Client: The target is a DUF1398 domain-containing protein from a Chitinophagaceae bacterium: MQKLTSQQVREAEIRSSGQPFASYIKNLHQLGVDRYEVSLANGERKFTYSINQELVIPGNSTVRRHCSDVFELSAVAAAIARNKEGLTDYGKFLDEIAHAGVHTYTADVAGKQVIYNGKKVSEVYAEPIPSMDNE

The starting binder is a nanobody: DVQLVESGGGVVQPGGSLRLSCVASGYSIGNYAVGWYRQAPGKEREKVAHIYRRGGTDYADSAKGRFTISRDESKNTVYLQMNSLRPEDTAAYYCRALSQYTDDDYWGQGTLVTVSS

Predicted starting complex, target first:
Amino acid sequence: MQKLTSQQVREAEIRSSGQPFASYIKNLHQLGVDRYEVSLANGERKFTYSINQELVIPGNSTVRRHCSDVFELSAVAAAIARNKEGLTDYGKFLDEIAHAGVHTYTADVAGKQVIYNGKKVSEVYAEPIPSMDNE
Amino acid sequence: DVQLVESGGGVVQPGGSLRLSCVASGYSIGNYAVGWYRQAPGKEREKVAHIYRRGGTDYADSAKGRFTISRDESKNTVYLQMNSLRPEDTAAYYCRALSQYTDDDYWGQGTLVTVSS
């Protein structure tokens, strides 16, 4: 496997614009990505690909978020629902889940789920990523 | 990649109107949330209005009732209709397209609006 580049990730993102999140996940899977983790405080993304190789993409330098130490599962679920309905952009979505106590999320590309994590190991909310097949 | 070009700025008297345009290339504007921002001399850049992918809008208090953001997907363009302009609206106005899946954003170069008597 060739090394994954930030340019390839950006191109996959642009190709996926206007498509469901599952399409972005499919494009990342075709690049060999197993999962990626997002730090909500600064937007940093860490991609794990081709078994144990990593690509770290720094966050937007203008992004800073305070992540609450109180994990509110119902607030996380509500923020996800609003974003799925198109009522929030990505940045507003991350603001909302950070205020609800999420500190990181992991898109498990191979496992087709997103895992939202609070500060403590026990603070977890998992959301499935729908299949791209006919459902 | 994604490019945004603003136009429609100019000099206008208080109480006048201007319509700013933001034309996108390299992608469809309807696939992004788009915002207008402004920066007056000596001040920090501030949000004026947003339009979300499904058409919902959001306005700064200073813009409510006077400014309207809208989108024409057939022309790949987002507009800011500015009515009842005041001297404090004088600023460089910037278009911003917001990434759907990341904190990345795309900015235009800006268009100047001057409101003076």

Where do they meet?

Consultant: The target site spans helical residues such as Glu13, Ile14, Phe21 and Tyr24, loops around Ser17 and Gly86, and Arg45 on a strand. Numbering is sequential along each chain, without an antibody scheme. All structures and binding outcomes here are predictions from modelling, not measurements. Each variant is built on and compared with the best design so far, the reference.

Client: The binder's Thr102, in CDR3, hydrogen-bonds to target Glu13 and lies against Arg45. With valine in its place, is affinity gained or lost?

Consultant: Predicted affinity drops, and no reliable pose emerges. Valine has a similar shape but lacks the hydroxyl, which may matter here.

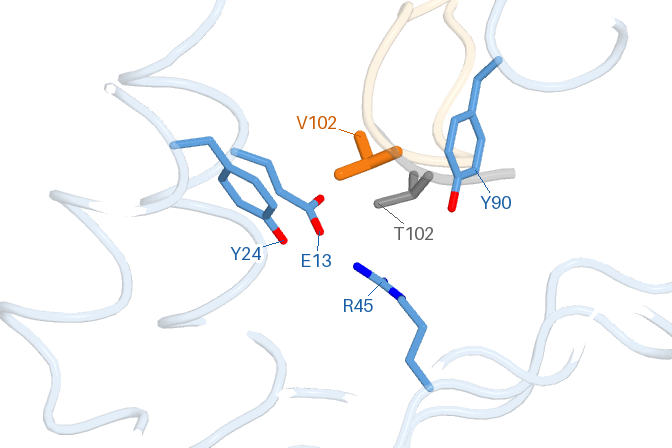
Valine in place of Thr102 near Glu13 and Arg45, with the old side chain gray, the new one orange and target residues blue. Only one of the repeated predictions is pictured each time, with dashes for its possible hydrogen bonds; the description keeps to bonds found in a majority of the models.

Client: In CDR3, Ser99 hydrogen-bonds to target Glu13, while Tyr101 bonds to the target backbone from Gln19 to Phe21 and rests against Phe21 and Tyr24. With alanine in place of Ser99 and glycine in place of Tyr101, does the binder attach better?

Consultant: No, it is predicted to attach far less well, with no dependable placement. A hydroxyl and a whole aromatic side chain go together, so their effects cannot be separated.

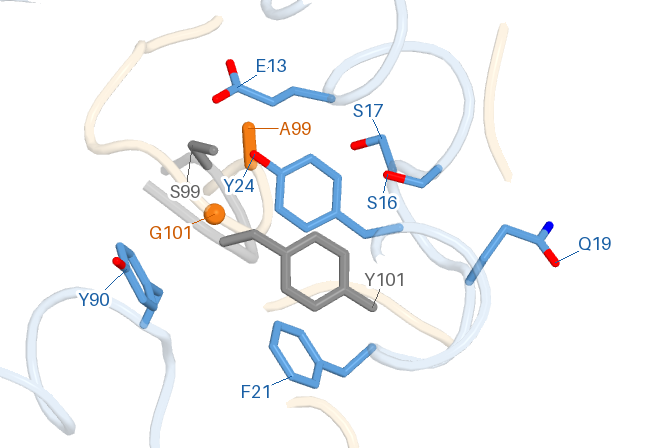
Alanine in place of Ser99 and glycine in place of Tyr101, near target Glu13, Phe21 and Tyr24.

Client: Does methionine in place of Tyr101 alone, at that same aromatic patch, improve or spoil binding?

Consultant: It spoils predicted binding badly and leaves the pose uncertain. Methionine is hydrophobic, but presumably cannot replace a flat ring tipped with a hydrogen-bonding group.

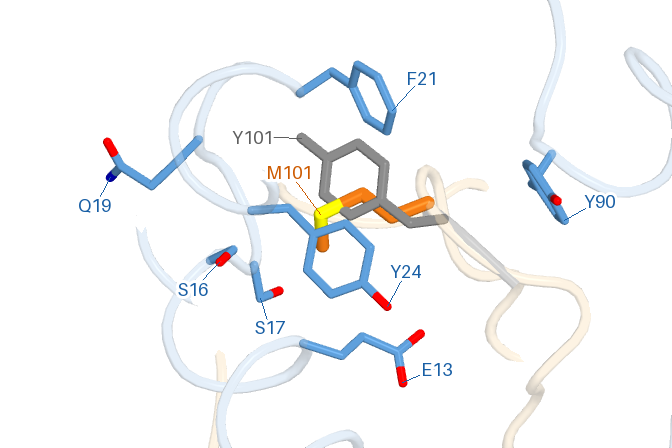
Methionine in place of Tyr101, near target Gln19, Phe21 and Tyr24.

Client: Take proline in place of Tyr101, plus phenylalanine in place of Tyr106, a CDR3 residue grazing target Arg10, Glu13 and Ile14. How does affinity compare with the reference?

Consultant: Computed affinity is far lower, without a trustworthy pose. Losing Tyr101 could suffice, so this says little about position 106.

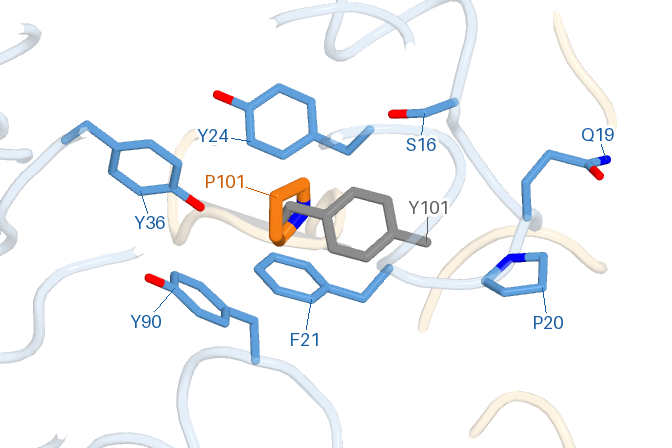
Proline in place of Tyr101, near target Pro20, Phe21 and Tyr24.

Client: Asp103 in CDR3 forms a salt bridge with target Arg65, touches Val63 and Tyr90, and bonds through its backbone to Asn60. Does lysine there gain or lose affinity?

Consultant: It loses heavily in the prediction, and no clear pose forms. A positive charge facing Arg65 probably turns attraction into repulsion.

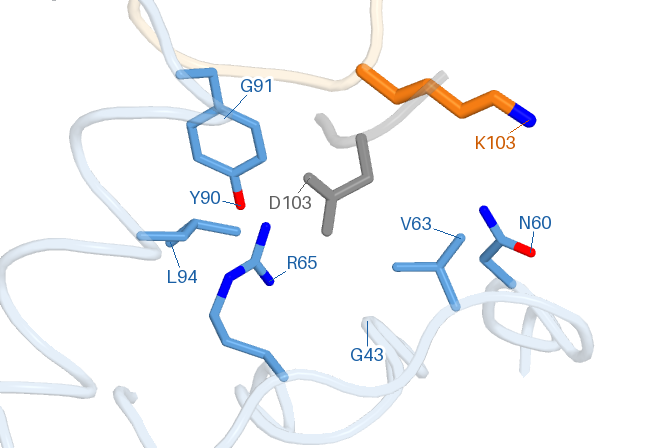
Lysine in place of Asp103, near target Asn60, Arg65 and Tyr90.

Client: In CDR1, Asn31 and Tyr32 both hydrogen-bond to target Ser17, and Asn31 also touches Gly18. Is attachment better with glycine in place of Asn31 and valine in place of Tyr32?

Consultant: Yes, modelled attachment improves, making this the reference. Neither new residue keeps steady contact, and the binder's Asp105 loses its bond to target Asn60. However, the binder's Tyr27 now bonds to Glu13 and lies against it and Ile14. The smaller side chains may let CDR1 settle differently, though neither can be credited alone.

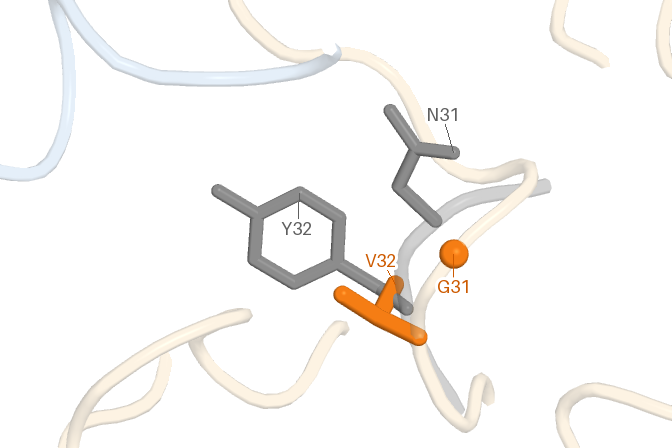
Glycine in place of Asn31 and valine in place of Tyr32, with the old binder laid onto the new pose and no target residue close enough to draw.

Client: Arg53 in CDR2 leans on target Gly86 and bonds to the Thr88 backbone. Does serine there help or harm?

Consultant: It harms predicted binding. Serine only brushes Gly86, and the binder's Gln100 loses bonds to target Glu13 and Gly18. Arginine's reach seems useful along this loop.

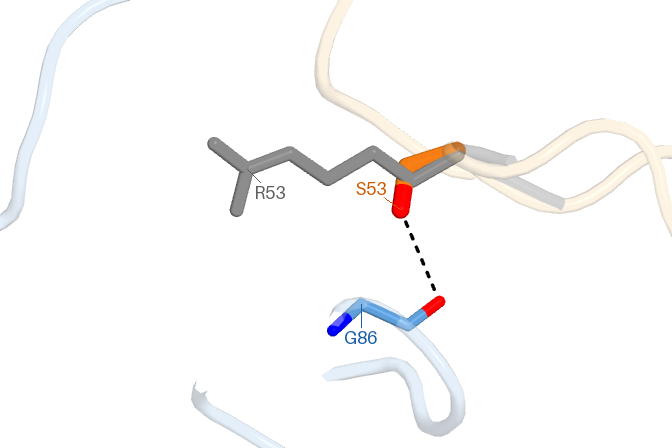
Serine in place of Arg53 near target Gly86, with the old binder laid onto the new pose.

Client: Tyr27 in CDR1 now bonds to target Glu13 and contacts Ile14 and Ser17. How does phenylalanine there compare with the reference?

Consultant: Expected affinity falls sharply, and the pose becomes unreliable. Only the hydroxyl is removed, suggesting that its bond to Glu13 is important.

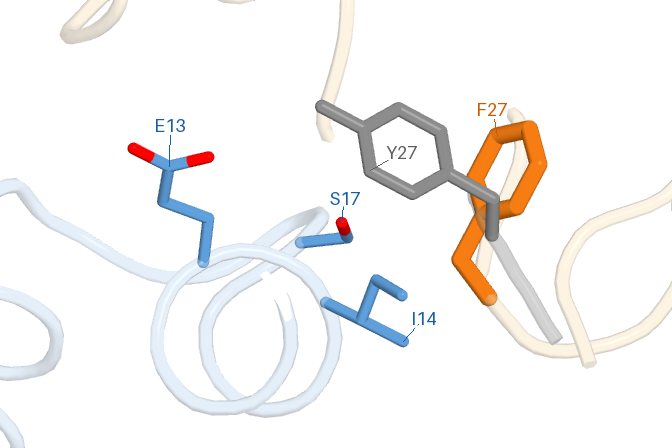
Phenylalanine in place of Tyr27, near target Glu13, Ile14 and Ser17.

Client: Neighboring Ser28 touches target Ser17 and bonds to it through its own backbone. Does asparagine there gain or lose affinity?

Consultant: It gains predicted affinity and becomes the reference. Asparagine keeps those contacts and also reaches Gly18, so the larger polar side chain likely covers more of this loop.

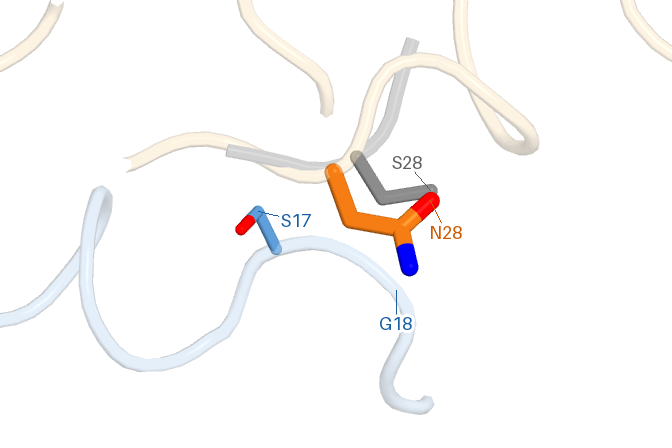
Asparagine in place of Ser28, near target Ser17 and Gly18.

Client: Thr102 currently rests against target Arg45. Does the binder attach better with serine there?

Consultant: No, far less well in the model. Serine still meets Arg45, and the binder's Arg54 gains contact with Glu85, but its Tyr27 and Ser99 lose their bonds to Glu13. Threonine's methyl group may help hold the surrounding residues in position.

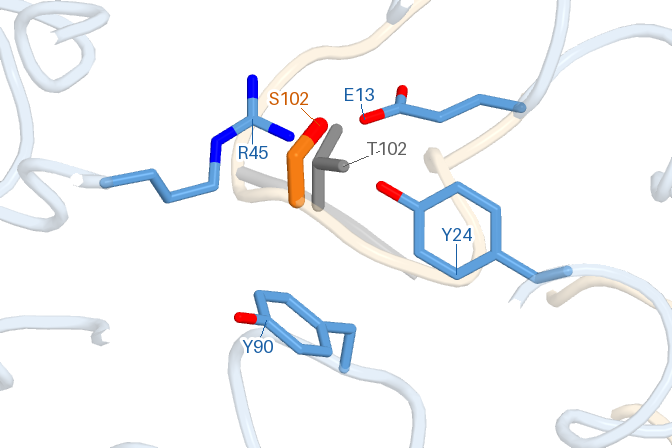
Serine in place of Thr102, near target Glu13, Tyr24 and Arg45.

Client: Arg53 still contacts target Gly86 and the Thr88 backbone. On this reference, does serine there improve or spoil binding?

Consultant: It spoils predicted binding again. Serine bonds to the Gly86 backbone and the binder's Arg54 touches Glu85, but the Thr88 bond goes, and Tyr27 sits less snugly against target Glu13. The short side chain apparently cannot compensate.

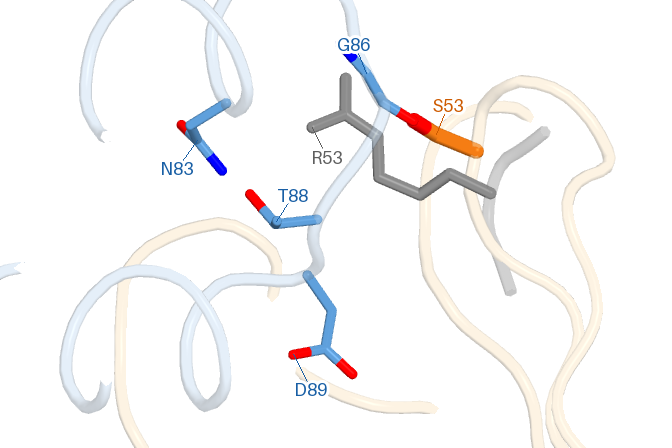
Serine in place of Arg53, near target Gly86 and Thr88.

Client: Arg54 in CDR2 bonds to the target's Glu85 backbone and touches Gly86 and Leu87. With glycine there, how does affinity compare?

Consultant: Computed affinity rises greatly, and this becomes the reference. Glycine makes a backbone-to-backbone hydrogen bond with Gly86, and the binder's His50 gains a bond to Asp89, although Asp103 loses its salt bridge to target Arg65. Removing the side chain probably lets the loops approach more closely.

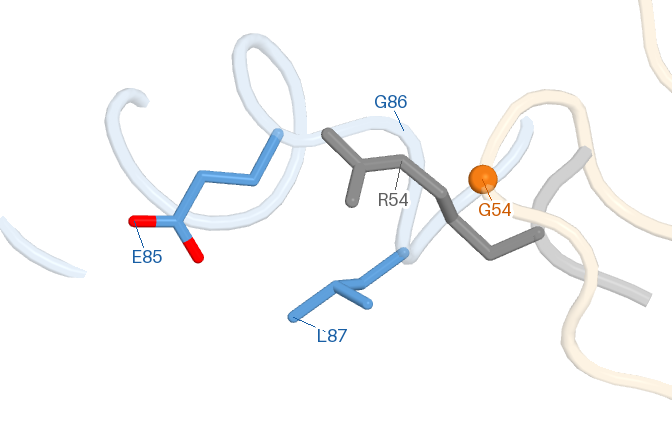
Glycine in place of Arg54, near target Glu85, Gly86 and Leu87.

Client: Thr102 now sits against target Tyr24 and Arg45. Does valine there gain or lose affinity this time?

Consultant: It is predicted to lose a great deal. Valine touches Glu13 and Arg45 but leaves Tyr24. The binder's Leu98 and Gln100 gain contacts, while His50 loses its bond to Asp89, and Tyr27 and Ser99 fit less closely against Glu13. Since serine also fares poorly, the position seems to need both hydroxyl and methyl.

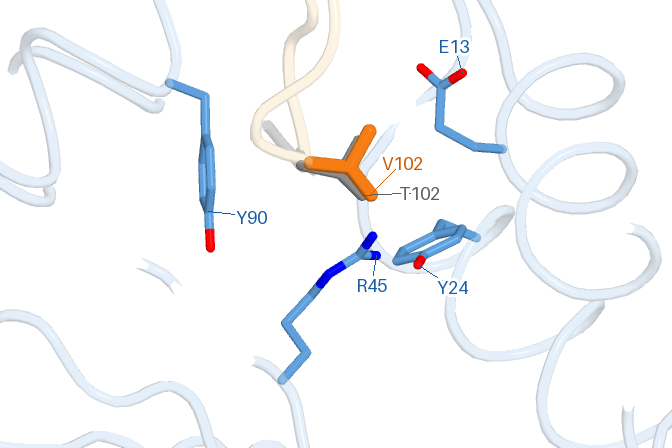
Valine in place of Thr102, near target Glu13, Tyr24 and Arg45.

Client: Tyr101 bonds to the backbone of target Gln19 and Phe21 and nestles against Pro20, Phe21 and Tyr24. Is attachment better with methionine now?

Consultant: No, it is modelled as much weaker. Methionine touches Glu13, Phe21 and Tyr24 and makes a backbone bond to Tyr90, but tyrosine's bonds vanish, as does the binder's His50 bond to Asp89. Hydrophobic contact seems an inadequate replacement.

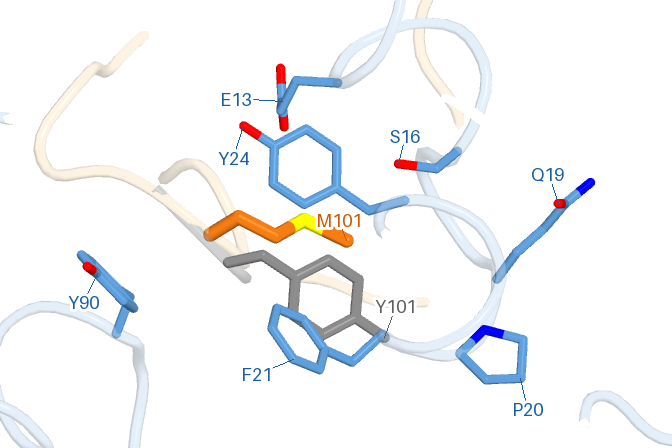
Methionine in place of Tyr101, near target Gln19, Phe21, Tyr24 and Tyr90.

Client: Gly31 skims target Gly18, and Asp103 contacts Asn60 and Tyr90. Does leucine in place of Gly31, with isoleucine in place of Asp103, help or harm?

Consultant: The pair severely harms predicted binding, leaving no credible pose. Leucine might crowd CDR1, or isoleucine might suit its partly polar surroundings poorly; either could be responsible.

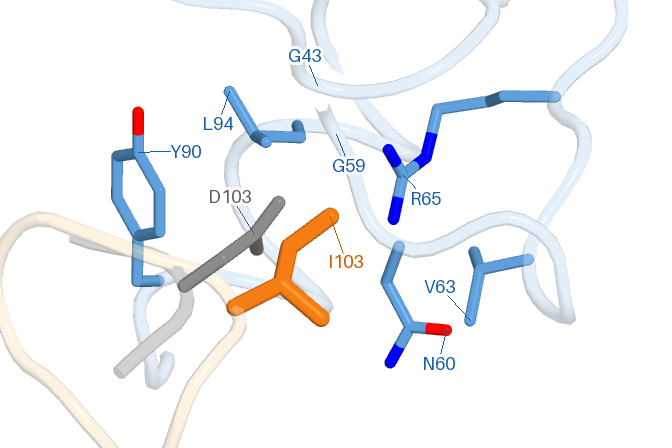
Isoleucine in place of Asp103, near target Asn60, Arg65 and Tyr90.

Client: Arg53 now bonds to the target's Lys84 backbone and touches Gly86. How does tyrosine there compare with the reference?

Consultant: Expected affinity is far lower. Tyrosine keeps Gly86 but loses the Lys84 bond. The binder's Gln100 and Asp103 gain contacts, while His50 loses its bond to Asp89. Taken with serine, this suggests the loop favors arginine's long, flexible hydrogen-bond donor over mere bulk.

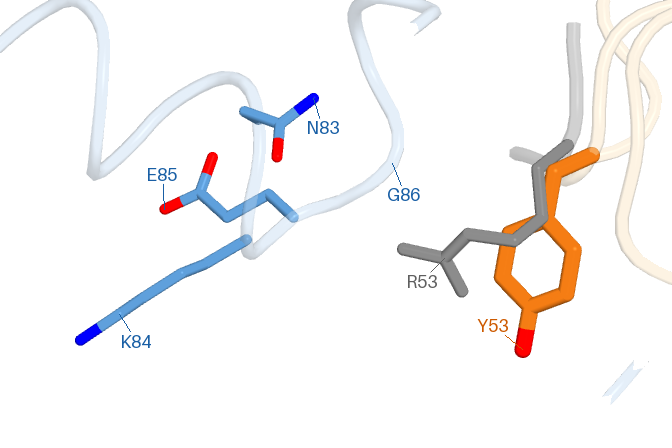
Tyrosine in place of Arg53, near target Lys84 and Gly86.

Client: Asp58 in CDR2 has no lasting contact with the target. Does glutamate there gain or lose affinity?

Consultant: It gains in the prediction and becomes the reference. Glutamate forms a salt bridge with target Lys92, probably because its extra methylene brings the charge within reach.

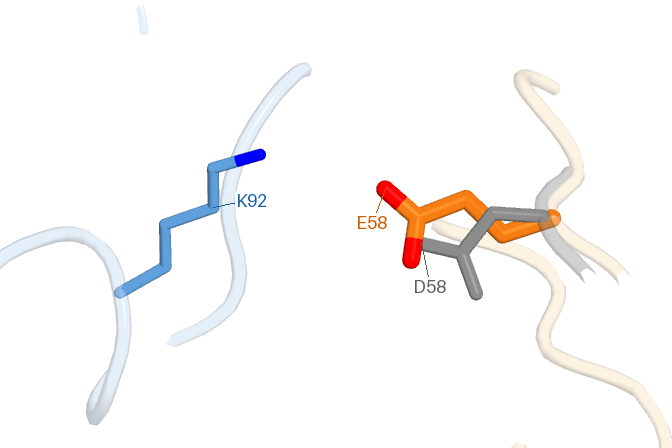
Glutamate in place of Asp58, near target Lys92.

Client: Which design comes out best overall?

Consultant: That last variant, carrying Asn28, Gly31, Val32, Gly54 and Glu58. It is predicted to bind far better than the start, with a confidently modelled interface. Its sequence is: DVQLVESGGGVVQPGGSLRLSCVASGYNIGGVAVGWYRQAPGKEREKVAHIYRGGGTEYADSAKGRFTISRDESKNTVYLQMNSLRPEDTAAYYCRALSQYTDDDYWGQGTLVTVSS

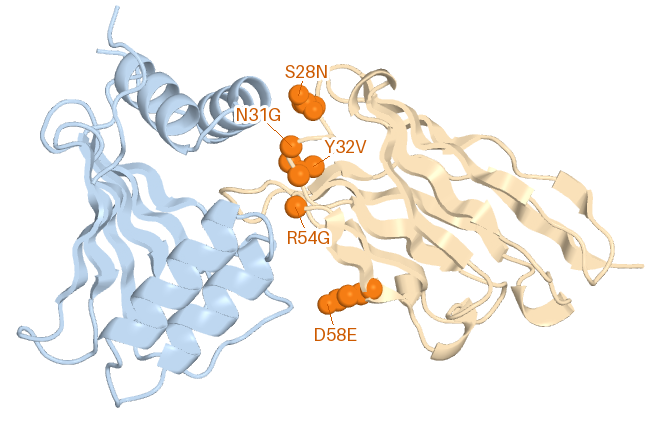
The final complex, with the target pale blue, the binder pale orange and side chains that differ from the start as orange spheres.

Client: What does this target want from a binder?

Consultant: The predictions favor hydroxyls directed at target Glu13, from the binder's Tyr27 and Ser99, though Ser99 is never changed alone. They favor tyrosine at 101, pairing aromatic contact at Phe21 and Tyr24 with bonds to the target backbone, and threonine at 102 beside Arg45.

In CDR2, they favor arginine at 53 to reach the target backbone, glycine at 54 to fit against Gly86, and glutamate at 58 to meet Lys92. In CDR1, asparagine at 28 suits target Ser17 and Gly18, while glycine at 31 and valine at 32 are supported only as a pair.

They argue against removing Tyr27's hydroxyl, replacing Tyr101, putting lysine at 103, or trading Thr102 or Arg53 for the alternatives tried. Even small changes to these residues can cost contacts elsewhere in the modelled interface.